Side-chain substitutions in a minibinder for very short patch repair endonuclease

The target was the bacterial very short patch repair endonuclease.

Target sequence: MADVHSKETRSYNMSRIRSKDTKPELLVRKFLHKNGFRYRLHVKDMPGKPDIVLPKYKTVIFIHGCFWHGHEGCKKAALPETRREWWETKINYNNKNDVNVEALLKAAGWNIITIWQCDMKKSLLENTFNNLLENLRQIS

Starting binder sequence: MSKLLKRMLKNAKNEEELDEFVEREGMDVELSYALVDEGNSLKEIIKIIAAEYAEFYDDDDDD

The predicted pose of the binder on its target:
């Protein structure tokens, strides 16, 4: 009876993620709803498990934390000096996975919108959401 | 030190409390679990998460 599965796999199972959505995700969903966009959440059979799926626009939205996804040029993506090489390897792996996910989605005909969490700070939020609208309108 | 960082250090004394805090406060619990699974210290994990999310929990005036 393998119990390695009980800890790490349970942590990545849907039950915890489904109980609460993050503040950045809620902000984007509220904006989409207010502007009349229909979306689906938690679509598990898609590469990268996009945060939001807009089937009418054949579009997915990823909401990326800047540290974990290695946002280039962003202060929040700065790596700790402790175990620096380990962090560089981990973030580089995440970046390569992101590139592969995007390639798979594009090959399946999906448009991809990425929103970085640093661009959702209060002073930038309106501009970020206006850009989101422009992107969606150009697709449709 | 951000307000979020102070709150997390005070309220999340172990991995379980951290996960509960992260989920309750609307942060990414999957990130919390991944950082724990990679063997990072609790303090380091808290610093990373607080830095990522401080903008959503601190209402600072243009500082």
């Amino acid at each position: 009876m393998a119990d390695v599965h009980s800890k790490e796999t349970r942590s990545y199972n849907m039950s915890r993620i489904r109980s609460k959505d993050t503040k950045p995700e809620l902000l984007v969903r509220k904006f989409l709803h207010k502007n009349g966009f229909r979306y689906r959440l938690h679509v598990k059979d898609m590469p990268g498990k996009p945060d939001i799926v807009l089937p009418k626009y054949k579009t997915v939205i990823f909401i990326h934390g800047c540290f974990w996804h290695g946002h280039e040029g962003c202060k929040k993506a700065a790596l700790p000096e402790t175990r620096r090489e380990w962090w560089e390897t981990k973030i580089n792996y995440n970046n390569k996975n992101d590139v592969n996910v995007e390639a798979l989605l594009k090959a399946a005909g999906w448009n991809i919108i990425t929103i970085w969490q640093c661009d959702m700070k209060k002073s930038l939020l309106e501009n970020t959401f206006n850009n989101l609208l422009e992107n969606l309108r150009q697709i449709s | 030190m951000s307000k979020l960082l102070k709150r997390m250090l005070k309220n999340a004394k172990n991995e379980e409390e951290l996960d509960e805090f992260v989920e309750r406060e609307g942060m990414d619990v999957e990130l919390s679990y991944a950082l724990v699974d990679e063997g990072n210290s609790l303090k380091e994990i808290i610093k990373i998460i607080a830095a990522e999310y401080a903008e959503f929990y601190d209402d600072d005036d243009d500082d």

Every structure and binding outcome described here was predicted by computation, and none was measured.

The first mutant, E44W, was predicted to underperform the starting binder, which served as the template, the best design so far. E44, in the binder's fourth helix, had rested against target P80. Tryptophan can stack on proline, but this mutant could not be placed reliably on the target, so no particular contact explained the loss.

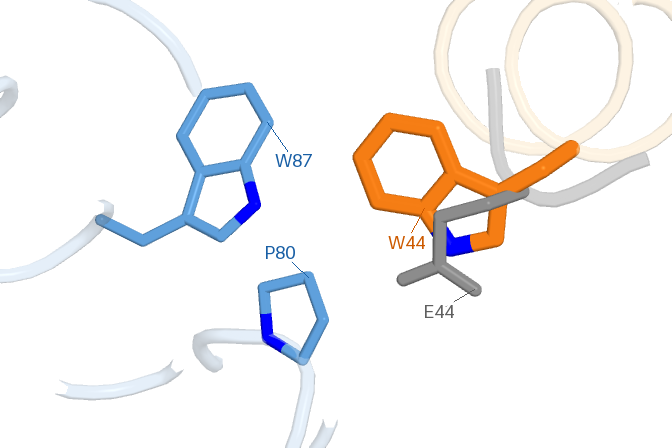
Binder substitution E44W near target P80 and W87, with the old side chain in gray, the new one in orange and target residues in blue. Only one of the repeated predictions is pictured each time, with dashes for its possible hydrogen bonds; a bond that most other predictions lack is treated as absent in the text.

R24Y, in the binder's second helix, greatly weakened predicted binding. R24 had made no lasting contact with the target, yet with tyrosine there the complex had no well-defined arrangement. The arginine may have supported the binder's own fold or charge balance, although the contacts gave no evidence of this.

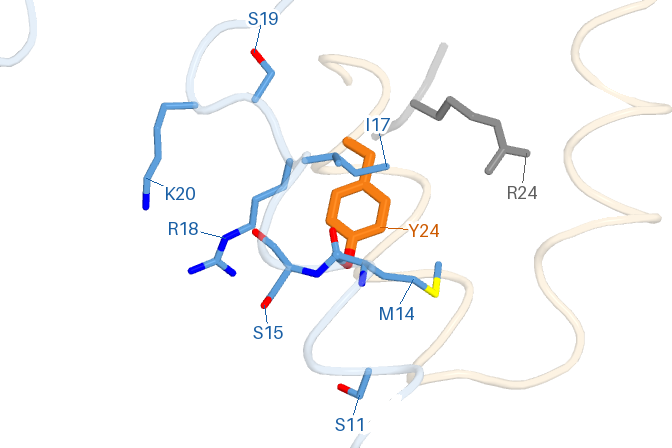
Binder substitution R24Y, shown with target M14, I17, R18 and K20.

The Y33R+E44W mutant was computed to engage the target about as strongly as the template did, and it was not kept. Y33, in the binder's third helix, had lacked a steady partner, and arginine only grazed target M14 and I17. Binder W44 lay against target P80 as the glutamate had, while binder N40 lost its packing with target W87. Since E44W alone had fared worse, Y33R appeared to offset it, for reasons these light contacts left unclear.

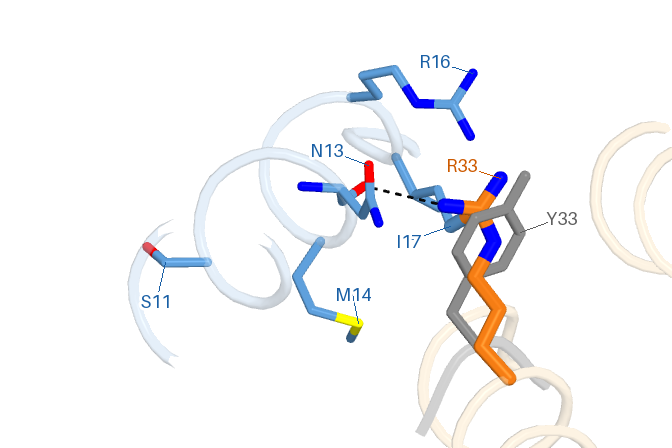
Binder substitution Y33R, shown with target N13, M14 and I17.

The modelled interaction of the E30V mutant lost strength against the template. E30, in the binder's third helix, had leaned on target I17. Valine might seem a natural partner for isoleucine, but no dependable binding geometry emerged. Its short, branched side chain may have lacked the necessary reach or suited the helix poorly.

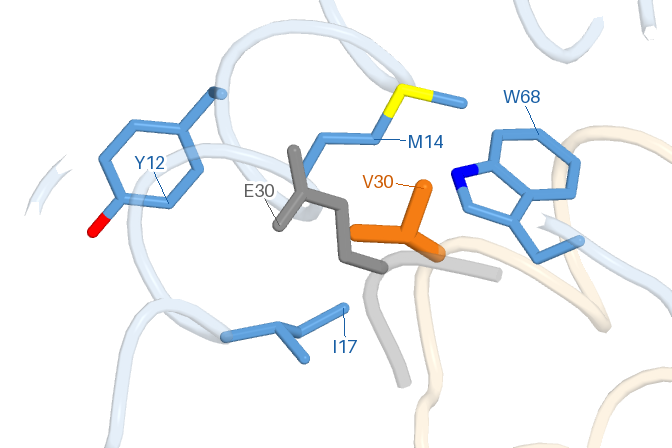
Binder substitution E30V, with target M14, I17 and W68.

The binder with M27G+Y33F was predicted to fall far short of the template. Its loop residue M27 had only brushed target T22, and its Y33 had no regular contact, so little direct packing was at stake. The mutant's position on the target nevertheless became uncertain. Glycine may have loosened the loop, but the effects of the two substitutions could not be separated.

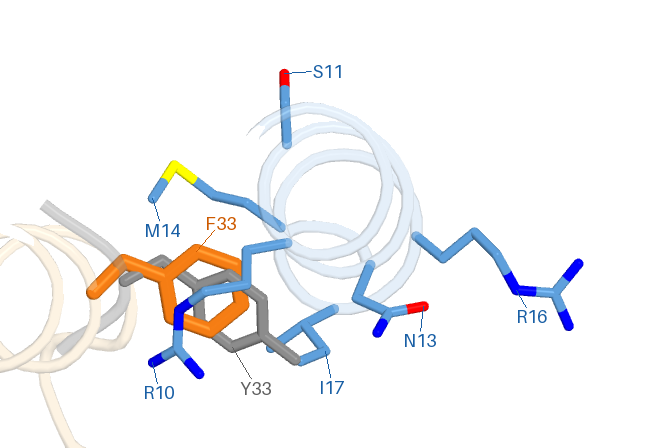
Binder substitution Y33F, with target R10, N13 and M14.

E38L, in the binder's third helix, weakened computed binding. E38 had lain against target W86, and although leucine generally suits an aromatic neighbor, the mutant found no convincing fit. Because this part of the target also presented R83, a plausible reading was that the position needed a polar tip as well as a nonpolar stem.

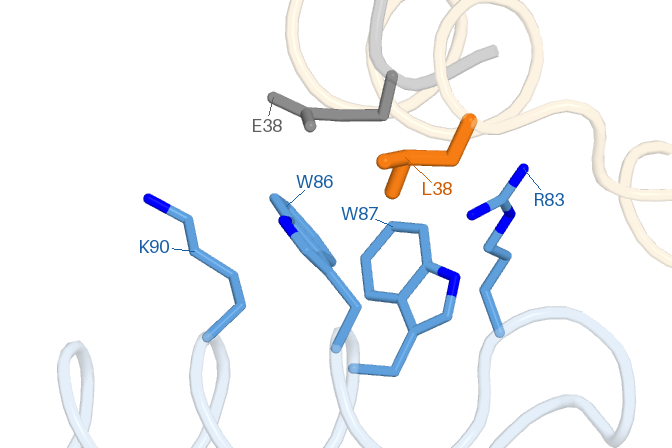
Binder substitution E38L, with target R83, W86 and W87.

The I48H mutant was expected to engage the target far less strongly than the template did. I48, in the binder's fourth helix, had nestled against the rings of target F67 and W87, whereas histidine gave no reliable complex. A more polar, flat side chain was probably a poor replacement for an aliphatic one on this hydrophobic patch.

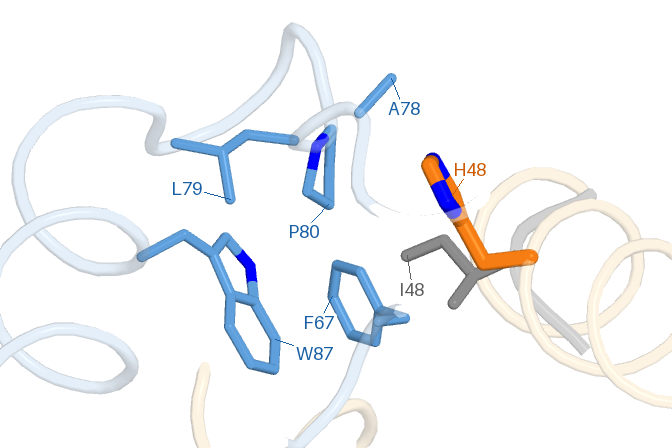
Binder substitution I48H, shown with target F67, P80 and W87.

With Y53H, the predicted interaction lost much of its strength against the template. Y53, also in the binder's fourth helix, had covered target P24 and Q117. The mutant's contacts could not be established, but the smaller, more polar imidazole presumably failed to replace the broad packing surface of tyrosine.

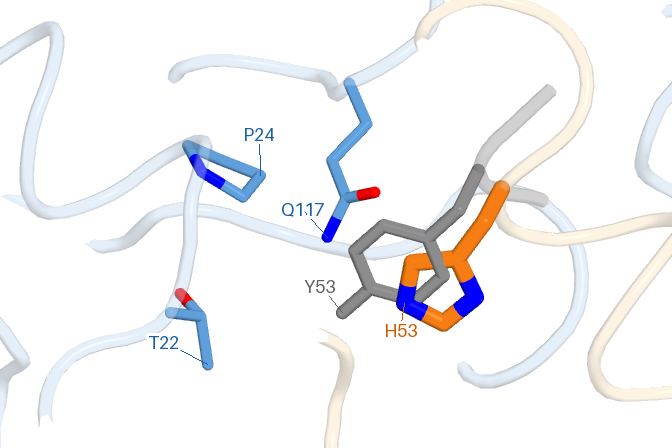
Binder substitution Y53H, with target T22, P24 and Q117.

The binder with F56N was computed to underperform the template by a wide margin. Its F56 had fitted among target K23, P24, L27, Q117 and M120, with a backbone hydrogen bond to that same lysine. Asparagine left the binding mode unresolved. A small amide could hardly fill this largely nonpolar site, which suggested that the phenyl ring was a principal anchor.

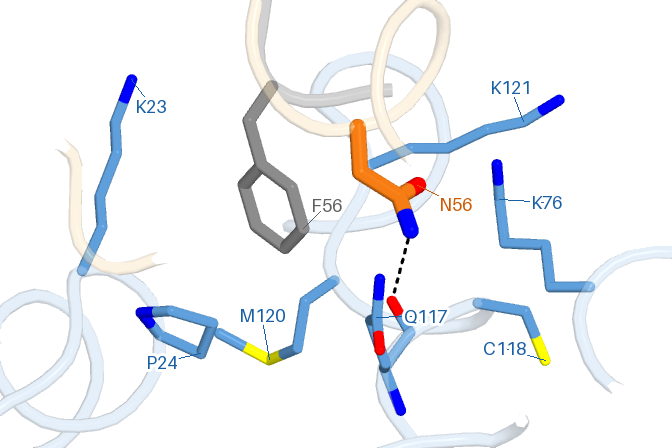
Binder substitution F56N, with target K23, P24, Q117 and M120.

E38Q in the binder strengthened predicted binding, and this mutant became the template. Where glutamate had touched only target W86, glutamine packed against target R83, W86 and W87 and formed a hydrogen bond to R83. Elsewhere, binder L31 reached target F67 and binder A34 reached target W87, while binder N40 exchanged its packing on that tryptophan for a hydrogen bond to the backbone of target T82. A neutral amide probably sat more easily beside the two indole rings than a carboxylate did, while retaining the hydrogen bonding that leucine lacked.

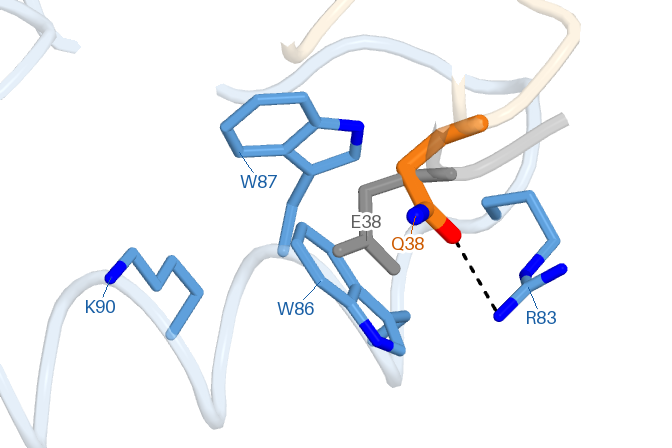
Binder substitution E38Q, with target R83, W86 and W87.

The E30R+A51L mutant engaged the target more strongly in the predictions than the template did, and both substitutions were carried forward. Binder E30 had by then been resting on target R18, whereas arginine lay against target W68, an aromatic partner well suited to a guanidinium group. In the binder's fourth helix, A51 had offered a backbone hydrogen bond to target K76. Leucine packed against both K75 and K76 of the target, presumably along their hydrocarbon stems. Either change, or both, could have supplied the gain.

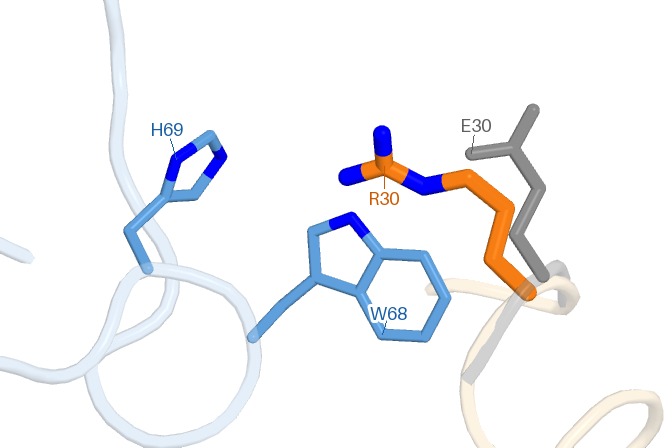
Binder substitution E30R with target W68 and H69, the old binder superimposed on the new pose.

The modelled interaction of V22Q+Q38W was much weaker than that of the template, and the mutant had no settled orientation. Binder Q38 had been hydrogen-bonded to target R83 beside target W86 and W87, where a bulky indole may not have fitted. Binder V22 had no stable target contact, but a polar replacement could have disturbed the packing of the second helix. Neither substitution could be blamed alone.

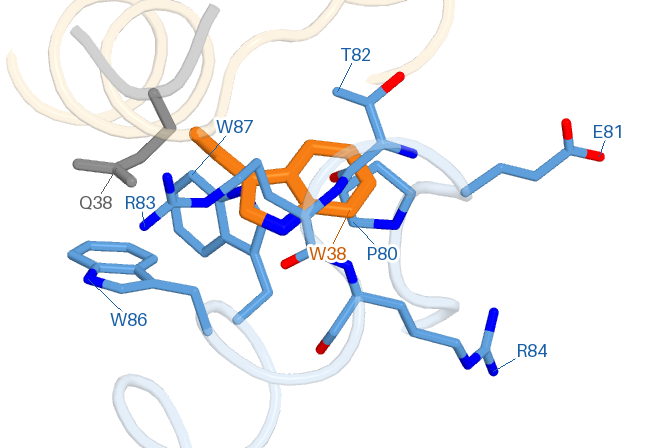
Binder substitution Q38W with target R83, W86 and W87, the mutant superimposed on the template's pose.

The binder with L51P was predicted to perform far below the template. The substitution removed the leucine that had lain along target K75 and K76, and no trustworthy complex resulted. Since alanine had been tolerated here earlier, lost bulk was probably only part of the cause. Proline lacks a backbone amide hydrogen and likely distorted the fourth helix, right beside binder E52 and Y53.

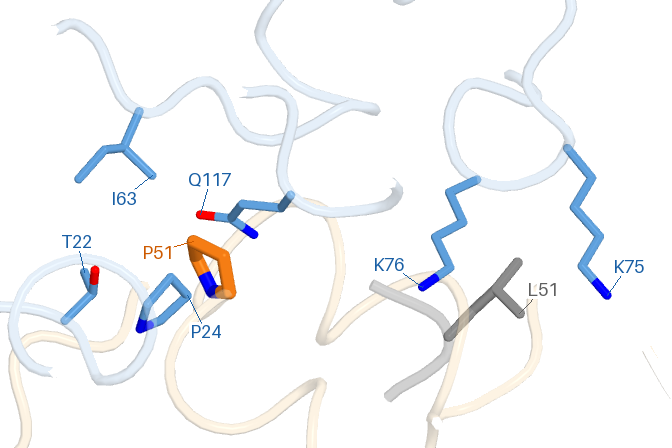
Binder substitution L51P with target K75, K76 and Q117, the mutant overlaid on the template's pose.

E16Y+E44I left computed binding about as it was, and the template was retained. Binder E16, in the second helix, had no consistent partner, and tyrosine barely reached target S6. Binder E44 had packed on target P80 and made hydrogen bonds to target T82 and to the backbone of target E81 and T82. Isoleucine kept none of these contacts, and binder N40 also lost its hydrogen bonds to the target's T82 backbone and W87. The contacts did not explain why such losses cost so little.

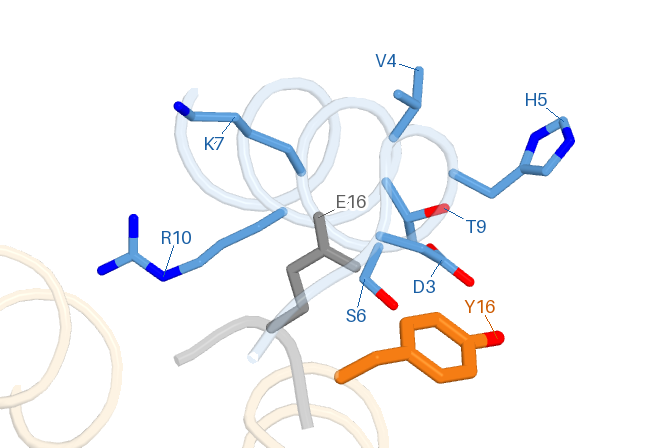
Binder substitution E16Y, shown with target V4, H5 and S6.

The Q38W+E52W mutant was expected to engage the target much less strongly than the template did. Binder E52 had sat against target G65 and C66, forming hydrogen bonds with target Q117 and the backbone of target C66 and F67. Tryptophan could reproduce neither that carboxylate network nor the amide of binder Q38, and the mutant's placement was indeterminate. Crowding and lost hydrogen bonds were plausible at both sites, but the share of each was unknown.

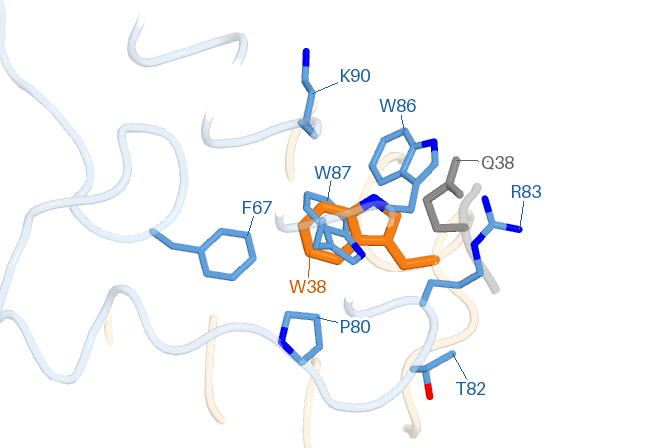
Binder substitution Q38W with target R83, W86 and W87, the mutant overlaid on the template's pose.

With G26I, the predicted interaction gained strength over the template, and the substitution was kept. G26, in the binder's second helix, had shared a main-chain hydrogen bond with target K23, whereas isoleucine merely skimmed target T22. The new contacts arose elsewhere: binder D19 packed against target H5, binder E23 formed a hydrogen bond to it, and binder R30 met target M14. Meanwhile binder Q38 stopped packing on target R83, and binder F56 lost its backbone bond to target K23. The benefit therefore seemed indirect, perhaps from a stiffer or slightly shifted helix lying closer to the target's N-terminal segment.

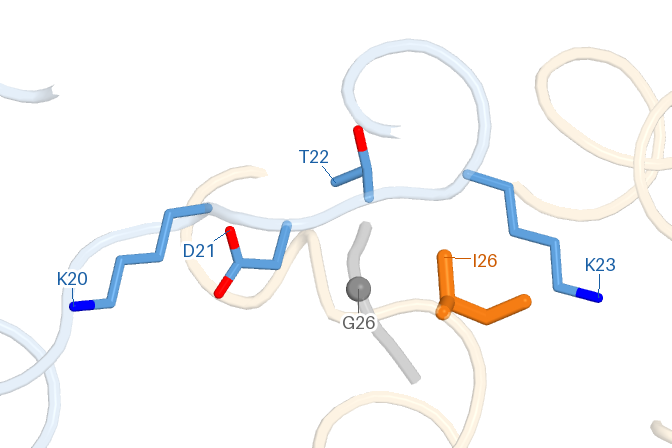
Binder substitution G26I, with target K20, D21, T22 and K23.

The binder with N40E was computed to underperform the template severely. Its loop residue N40 had packed on target T82 and made hydrogen bonds to that residue's backbone and to target W87. Glutamate still bonded to target T82 and W87 and touched target P80, but the bond to the backbone was gone. Binder E44 also lost its bonds to the backbone of target E81 and T82, and the link from binder Q38 to target R83 gave way to a backbone hydrogen bond. The longer, charged side chain, unable to donate hydrogen bonds, apparently upset the surrounding polar network.

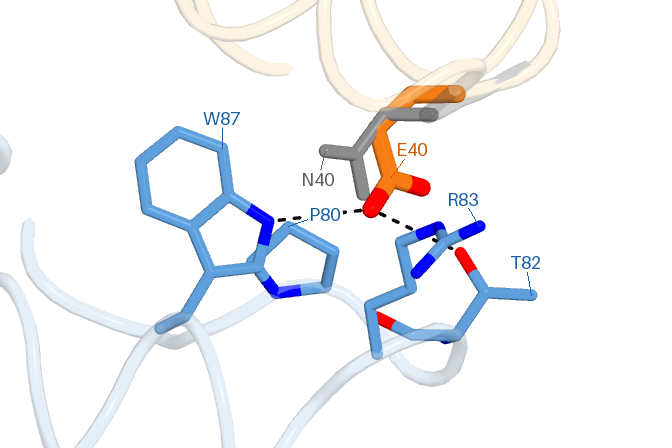
Binder substitution N40E, with target P80, T82, R83 and W87.

The best design overall carried G26I+E30R+E38Q+A51L. It was predicted to bind far better than the starting binder, and its interface was modelled with confidence.

Final binder sequence: MSKLLKRMLKNAKNEEELDEFVEREIMDVRLSYALVDQGNSLKEIIKIIALEYAEFYDDDDDD

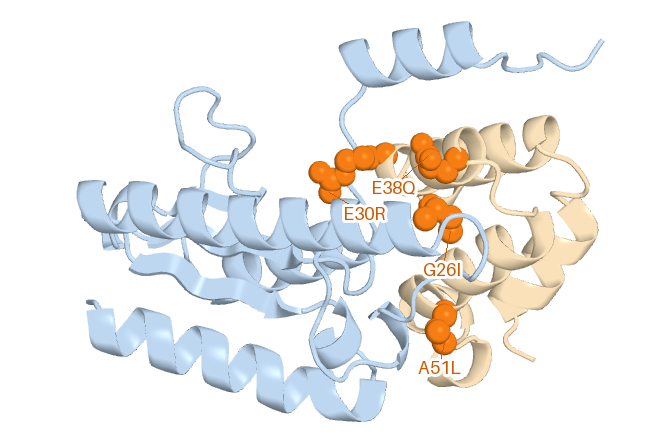
The whole final complex, with the target in pale blue, the binder in pale orange and the side chains that differ from the start as orange spheres.

The predictions favored a binder whose fourth helix carried substantial nonpolar side chains: I48 against target F67 and P80, Y53 against target P24 and Q117, and F56 in the site lined by target P24, L27 and M120. Among these, binder E52 supplied a carboxylate to the backbone of target C66 and F67, although it was never tested alone. Binder L51, along target K75 and K76, and binder R30, on target M14 and W68, were favored as a pair.

Around the target segment from P80 to W87, the preference was for neutral amides, with glutamine at binder position 38 and asparagine at 40. Binder E44 added hydrogen bonds there but was replaceable in double mutants. Isoleucine was preferred to glycine at binder position 26, and in the final model the target's N-terminal region was also engaged, with binder E15, D19 and D37 forming salt bridges to target R10.

The predictions disfavored polar replacements for the nonpolar anchors, proline within the fourth helix, a carboxylate at binder position 38 or 40, leucine at 38 and valine at 30. Both mutants containing tryptophan at 38 also fared badly, as did R24Y, which showed that a binder residue without a steady target contact was not necessarily free to change.